The target is a bacterial 5-hydroxyisourate hydrolase: MSAITTHVLDTSRGRPARGVLVVLEVGEAGGYREIGRGETDDDGRQRGLLPPGERPLAGTYRLTFHTGAYFAALGSESFYPTVSILFDIRDPAQHHHVPLLLSPYGYTTYRGS

The starting design is a 78-residue minibinder: MVLKPLFFVELTKKALNKDQADELVKFYQEEIDEMYEYYKGKNVITKAGIKVVYSPDGRANVTFTMSAEKILTKEDLQ

Predicted complex (target, then binder):
């Protein structure tokens, strides 16, 4: 299991959001650098953004969810082209789970386990 | 006993029908199960709950709570 994981629920359909491209970036002096990407699976999960056992350094990270493309593929209008969530890793030994509850005109995120 | 907060979340989401409420509950229960398994044996107090309140028209409010606190040892306090 990757040190950074996510789980996406499409609350407008009441189903896991399959096929959402998720991009993970690390904050640096000149901006953000991509360090992983992948699509959510049939359960709405992305578990492989980083290699198993790899511990990210402490710092600021950005997850970008390509939610606009997800809804467009379903034929739905939506408000957000992407959803980006900034979060801090202060203790690299901890797992960082960043779920997304997603609908066409709103979203909710929180720190999970 | 000295406790250090690790995280706390409390959310209420509306569901239009039973199927949507069931999927929210499933999603939150998986989050709770993952928290329990991750902190098992790690000297952490965990708390969690899911509450569903239905209206007569079939809509629901789903409330999710989840938290973890580390129990500090003598070594932690030095």
């Amino acid at each position: 299991m990757s040190a950074i994981t996510t789980h996406v629920l499409d609350t407008s359909r009441g189903r896991p959001a399959r096929g959402v491209l998720v991009v993970l970036e690390v904050g640096e002096a000149g901006g953000y650098r991509e360090i992983g990407r992948g699509e959510t699976d049939d359960d709405g999960r992305q578990r492989g953004l980083l290699p198993p056992g790899e511990r990210p350094l402490a710092g600021t990270y950005r997850l970008t969810f390509h939610t606009g493309a997800y809804f467009a593929a379903l034929g739905s209008e939506s408000f957000y082209p992407t959803v980006s969530i900034l979060f801090d890793i202060r203790d690299p030994a901890q797992h960082h789970h960043v779920p997304l509850l997603l609908s066409p005109y709103g979203y909710t995120t929180y720190r999970g386990s | 006993m000295v406790l250090k907060p690790l995280f706390f979340v409390e959310l209420t989401k509306k569901a239009l029908n039973k199927d949507q409420a069931d999927e929210l509950v499933k999603f939150y229960q998986e989050e709770i199960d993952e928290m329990y398994e991750y902190y098992k044996g790690k000297n952490v107090i965990t708390k969690a709950g899911i509450k569903v309140v239905y209206s007569p028209d079939g809509r629901a409010n789903v409330t999710f709570t989840m938290s973890a606190e580390k129990i500090l040892t003598k070594e932690d306090l030095q």

The binder's first helix lies across the target's His7, Leu9, Pro99 and Leu101, and extends to Arg45, His95 and His97. The binder's strands meet the end of the target chain, from Thr108 to Ser113. All structures here, and all judgements of whether a mutation strengthens, weakens or preserves binding, are computed rather than measured. Each trial modifies the baseline, meaning the best design so far.

## Trial 1: F7H+F27R

The binder's Phe7, on the first strand, rests against target Ser113, while Phe27, on the helix, covers His7, Leu9, Pro99 and Leu101. What does F7H+F27R do?

Result: The pair is predicted to be very harmful, and no reliable binding pose emerges. Placing a charged arginine on a largely nonpolar patch is a likely cause, though His7 in the binder may also contribute.

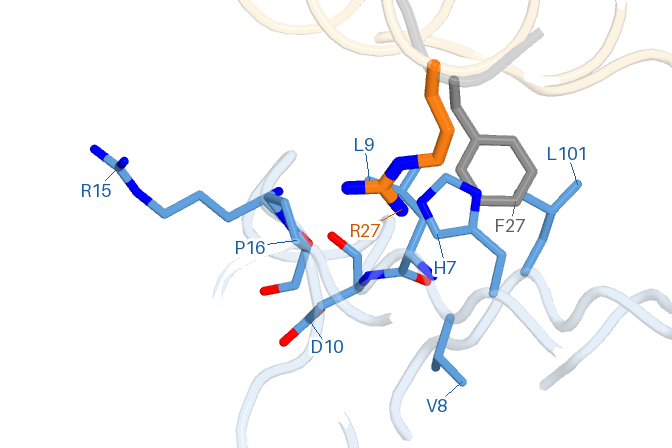
F27R overlaid on the baseline's pose, with the old side chain gray, the new one orange, and target residues including His7, Leu9 and Leu101 blue. Throughout, dashed lines are the polar contacts of just the one model drawn; the text goes by what most predictions agree on, which may be fewer bonds.

## Trial 2: F27Y

F27Y adds a hydroxyl to the binder ring that covers target His7, Leu9, Pro99 and Leu101. Does it matter?

Result: The mutation is predicted to be harmless but no improvement, so Phe27 stays. Tyr27 hydrogen-bonds to the His7 backbone and keeps the packing except at Pro99. The new bond may roughly offset the lost contact.

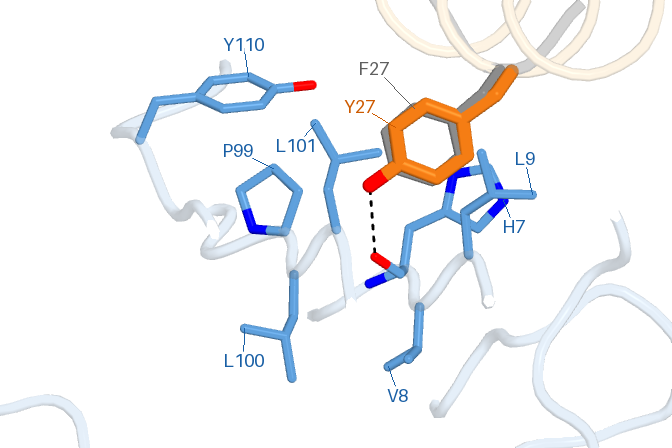
F27Y among target His7, Leu9, Pro99 and Leu101.

## Trial 3: D19Q+E34D

On the binder's helix, Asp19 has no consistent partner, and Glu34 forms a salt bridge with target Arg45. How does D19Q+E34D fare?

Result: It comes out ahead in the prediction and becomes the baseline. Gln19 hydrogen-bonds to the backbone of target Arg13 and Gly14, while Asp34 keeps the salt bridge. Glutamine's longer reach and ability to donate hydrogen bonds could explain the gain, but neither mutation is tested alone.

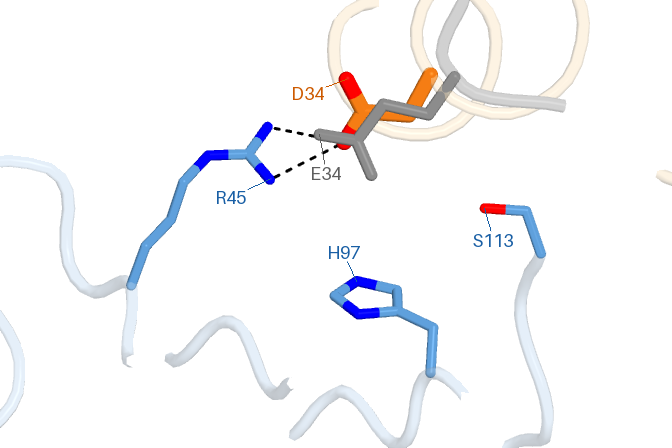
E34D beside target Arg45, His97 and Ser113.

## Trial 4: E30K+M35D

In the baseline's helix, Glu30 leans on target His7 and Met35 on Ser113. What follows when E30K+M35D changes the charge at both?

Result: The variant is a poorer predicted binder and is set aside. Both contacts persist, Lys30 adds a salt bridge to target Asp43, and Asp35 hydrogen-bonds to Ser113. However, binder Gln19 loses its bond to Arg13, and Phe7 leaves Gly112. Lysine near the target's positive Arg45, or an acid replacing a nonpolar residue, may cost more than the new bonds return.

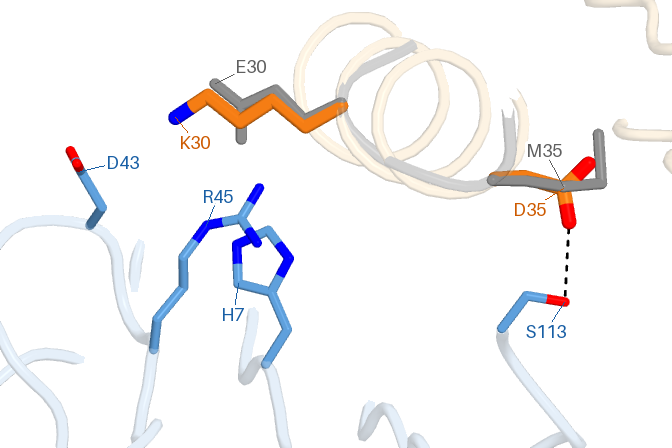
E30K+M35D with target His7, Asp43, Arg45 and Ser113.

## Trial 5: D34N

The binder's Asp34 pairs with target Arg45. What happens when D34N keeps its size but removes its charge?

Result: The predicted loss is large, and the binder can no longer be placed with confidence. Because the shape hardly changes, attraction to Arg45 is probably what this position supplies.

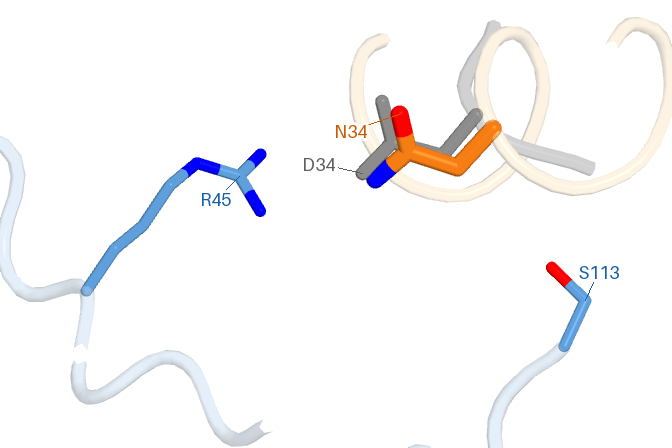
D34N near target Arg45 and Ser113.

## Trial 6: F64M

Phe64, on the binder's third strand, sits against target Tyr110. How does F64M, a flexible chain in place of a ring, compare?

Result: The two come out about level in the prediction, and Phe64 is retained. Met64 still meets Tyr110, although binder Phe7 loses contact with target Arg111 through Ser113. Nonpolar contact at position 64 seems sufficient without a ring.

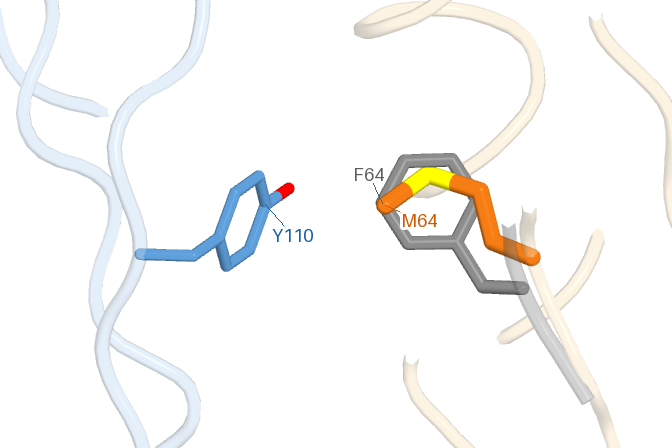
F64M next to target Tyr110.

## Trial 7: E31L

Glu31, on the binder's helix, hydrogen-bonds to target His7, His97 and Tyr110 and lies against Pro99. What is the effect of E31L?

Result: The variant falls far behind in the prediction, with no dependable pose. Leucine's side chain cannot form hydrogen bonds, so it would probably leave these polar target groups without a partner.

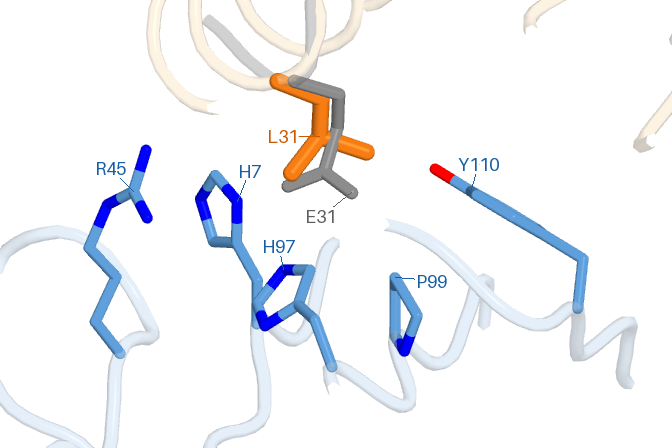
E31L overlaid on the baseline's pose, with target His7, His97, Pro99 and Tyr110.

## Trial 8: E31D

E31D shortens the binder acid that links target His7, His97 and Tyr110. How does the design respond?

Result: This is predicted to be harmful, and Glu31 stays. Asp31 still bonds to His97 and Tyr110 but loses His7 and Pro99. Other contacts shift too, with binder Phe27 and Tyr28 now meeting Tyr110 and Leu11 leaving Thr108. Glutamate's extra carbon appears necessary to span the whole polar cluster.

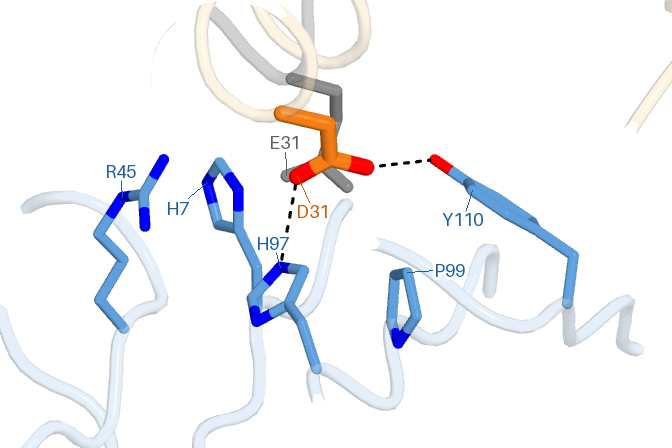
E31D among target His7, His97, Pro99 and Tyr110.

## Trial 9: V9T+L24I

The binder's Val9, on the first strand, contacts target Tyr110, and its helical Leu24 contacts target Leu9. Where does V9T+L24I rank?

Result: It comes out behind in the prediction. Thr9 keeps Tyr110 and adds a hydrogen bond to the Arg111 backbone, but Ile24 only grazes Leu9. Among other shifts, binder Gln19 loses its bonds to Arg13 and Gly14. Isoleucine's different branching may loosen this end of the helix, though the two mutations' effects cannot be separated.

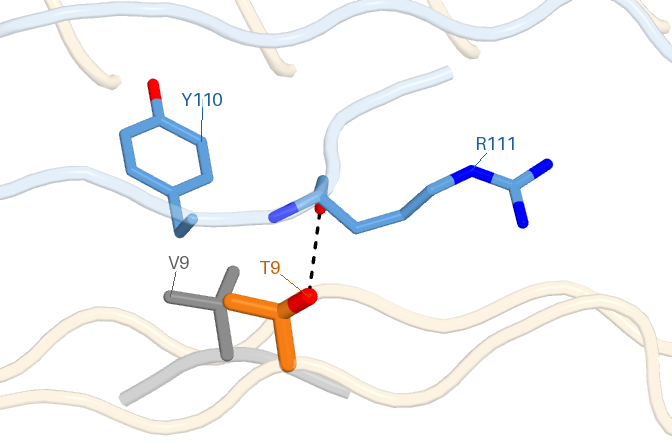
V9T beside target Tyr110 and Arg111.

## Trial 10: E23Y+F27L

On the binder's helix, Glu23 lies against target Leu9, Gly14 and Arg15. A turn away, Phe27 covers His7, Val8, Leu9, Pro99 and Leu101. What comes of E23Y+F27L?

Result: The variant is a much poorer predicted binder, without a trustworthy pose. Leucine may be too small to cover the patch, tyrosine may crowd the surface around Gly14, or both.

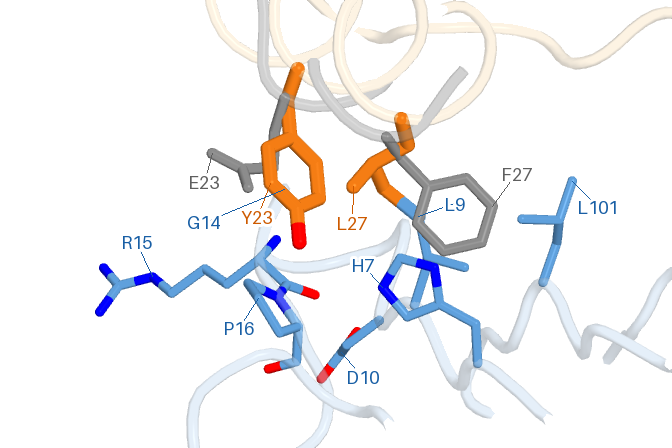
E23Y+F27L with target His7, Leu9, Gly14, Arg15 and Leu101.

## Trial 11: D34K

D34K puts a positive side chain where the binder's Asp34 meets target Arg45. What is the outcome?

Result: It is predicted to be very harmful, leaving the binder's placement uncertain. Lysine removes the salt bridge and probably repels Arg45. Together with D34N, this points to a need for negative charge here.

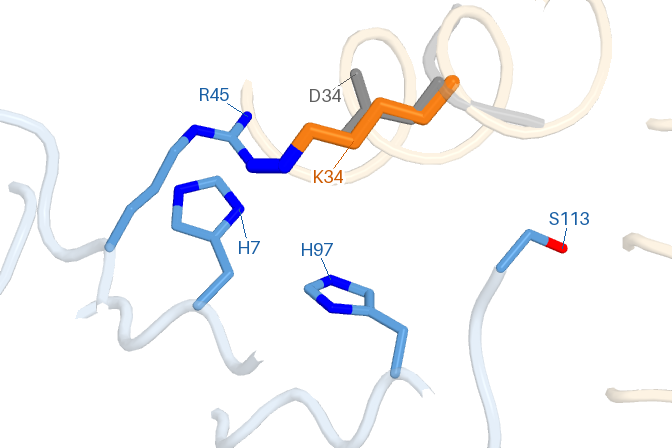
D34K near target His7, Arg45 and His97.

## Trial 12: E31N

E31N offers a neutral amide to target His7, His97 and Tyr110, the hydrogen-bond partners of binder Glu31. How does it do?

Result: The predicted loss is large, and no convincing pose is found. Asparagine is about as long as aspartate yet fares worse, suggesting that charge matters here as well as reach.

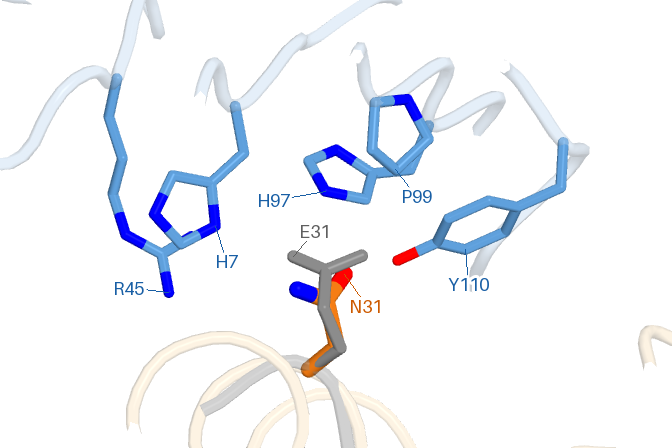
E31N overlaid on the baseline's pose, with target His7, His97 and Tyr110.

## Trial 13: K13L

Lys13, on the binder's first strand, lies along target Leu101 and hydrogen-bonds to Thr108. What does K13L change?

Result: It gives a poorer predicted binder, so Lys13 remains. Leu13 keeps the Leu101 contact but cannot bond to Thr108, and binder Gln19 loses its bond to Arg13. Lysine probably suits this spot by combining a nonpolar stem with a polar tip.

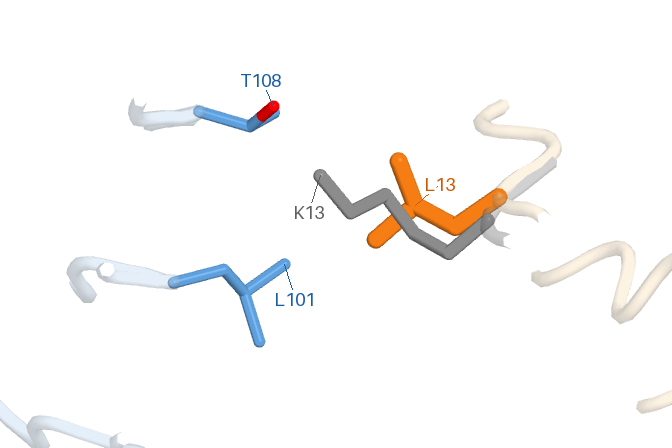
K13L beside target Leu101 and Thr108.

## Trial 14: E31V+Y38H

Binder Glu31 bonds to target His7, His97 and Tyr110, while Tyr38, farther along the helix, touches target Met1 and His95. How does E31V+Y38H compare with the baseline?

Result: It comes out far behind in the prediction, with no reliable pose. The other replacements of Glu31 suggest that valine alone could account for this, so little can be concluded about His38.

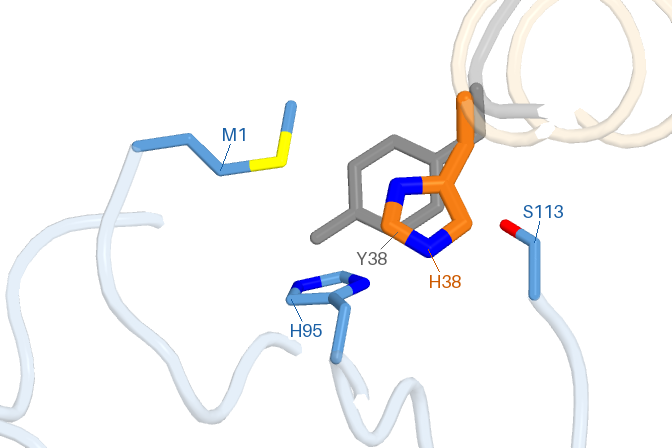
Y38H overlaid on the baseline's pose, with target Met1, His95 and Ser113.

## Trial 15: F7L

The binder's Phe7 rests on the target's tail at Arg111, Gly112 and Ser113. What does the smaller nonpolar side chain of F7L do?

Result: It is predicted to be helpful and joins the baseline. Leu7 contacts only Gly112, while binder Glu31 gains packing against Tyr110 and Leu11 leaves Thr108. A smaller residue may let the tail settle more easily, but the contacts do not clearly explain the gain.

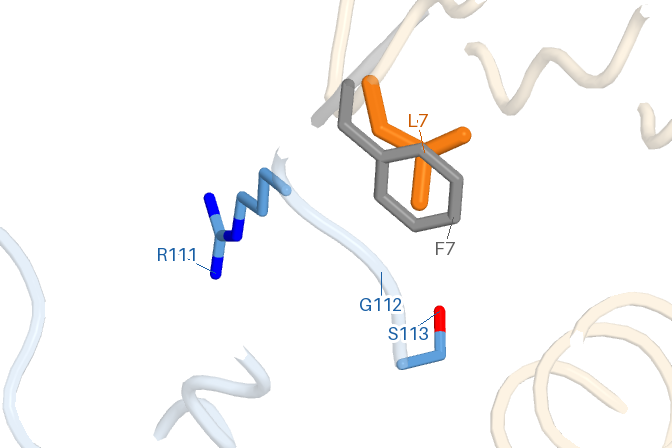
F7L with target Arg111, Gly112 and Ser113.

## Trial 16: M35Y

In this baseline, the binder's helical Met35 only brushes target Ser113. What happens when M35Y puts a ring there?

Result: The mutation brings a predicted loss and is dropped. Tyr35 makes just as little contact with Ser113. Binder Tyr38 now meets Ser113 and Leu11 regains Thr108, but Glu31 loses its packing against Tyr110. The ring may disturb its neighbours while adding little itself.

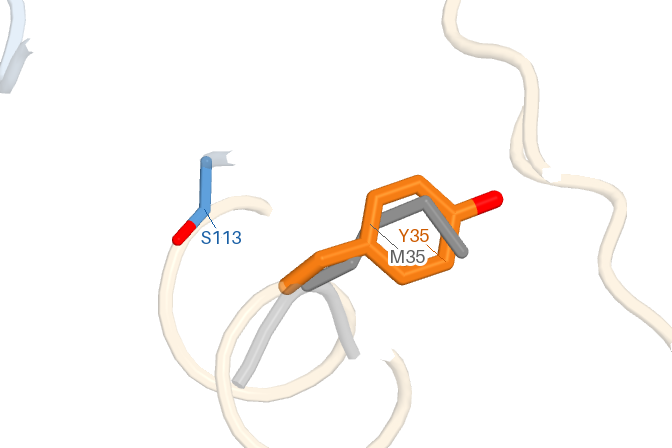
M35Y near target Ser113.

## Trial 17: E23G

The binder's Glu23 lies against target Leu9, Gly14 and Arg15. What if E23G removes the side chain altogether?

Result: This is a better predicted binder and becomes the baseline. Gly23 only skims Leu9 and Gly14, and binder Gln20 gains packing against Ser12. Meanwhile, Gln19 loses its bond to Gly14, and Glu30 loses a salt bridge to Arg45. Glycine usually destabilizes a helix, so relief of crowding may outweigh that cost, though the contacts leave the reason open.

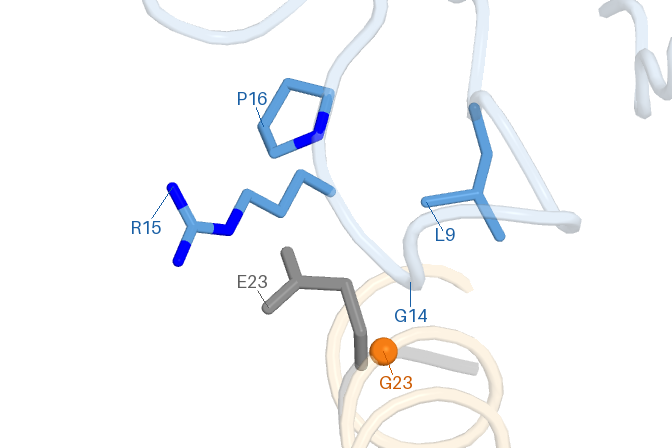
E23G beside target Leu9, Gly14, Arg15 and Pro16.

## The final design

The best design carries F7L+D19Q+E23G+E34D and is a far better predicted binder than the start: MVLKPLLFVELTKKALNKQQADGLVKFYQEEIDDMYEYYKGKNVITKAGIKVVYSPDGRANVTFTMSAEKILTKEDLQ

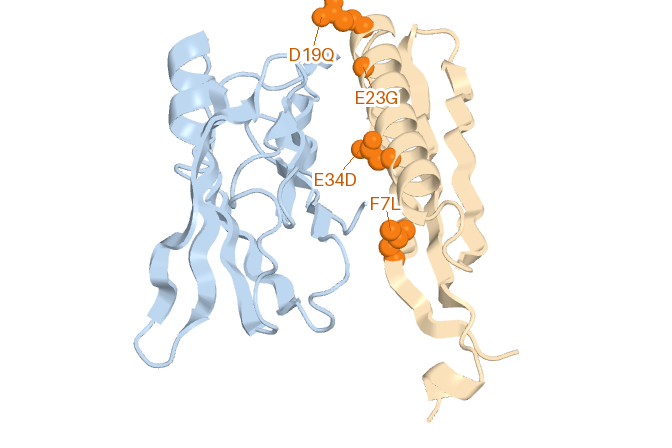
The final complex, with the target pale blue, the binder pale orange, and side chains that differ from the start as orange spheres.

## What this target wants

The predictions favor a helix presenting an aromatic ring and two acids. Binder position 27 takes phenylalanine or tyrosine over the target's His7, Leu9 and Leu101. Position 31 does best with glutamate, which reaches target His7, His97 and Tyr110 together. Position 34 needs an acid facing target Arg45.

Around this core, the predictions favor lysine at binder position 13 for target Thr108, and accept phenylalanine or methionine at 64 against Tyr110. They prefer leucine to phenylalanine at 7 and glycine to glutamate at 23. Glutamine at 19, which bonds to the target's backbone, is favored in combination with Asp34.

They argue against neutralizing either key acid, shortening Glu31, reversing the charge at 34, or placing tyrosine at 35. Removing the ring at 27 also looks risky, although that evidence comes only from paired mutations. An added hydrogen bond or salt bridge does not ensure a predicted gain, especially when existing contacts are lost along the way.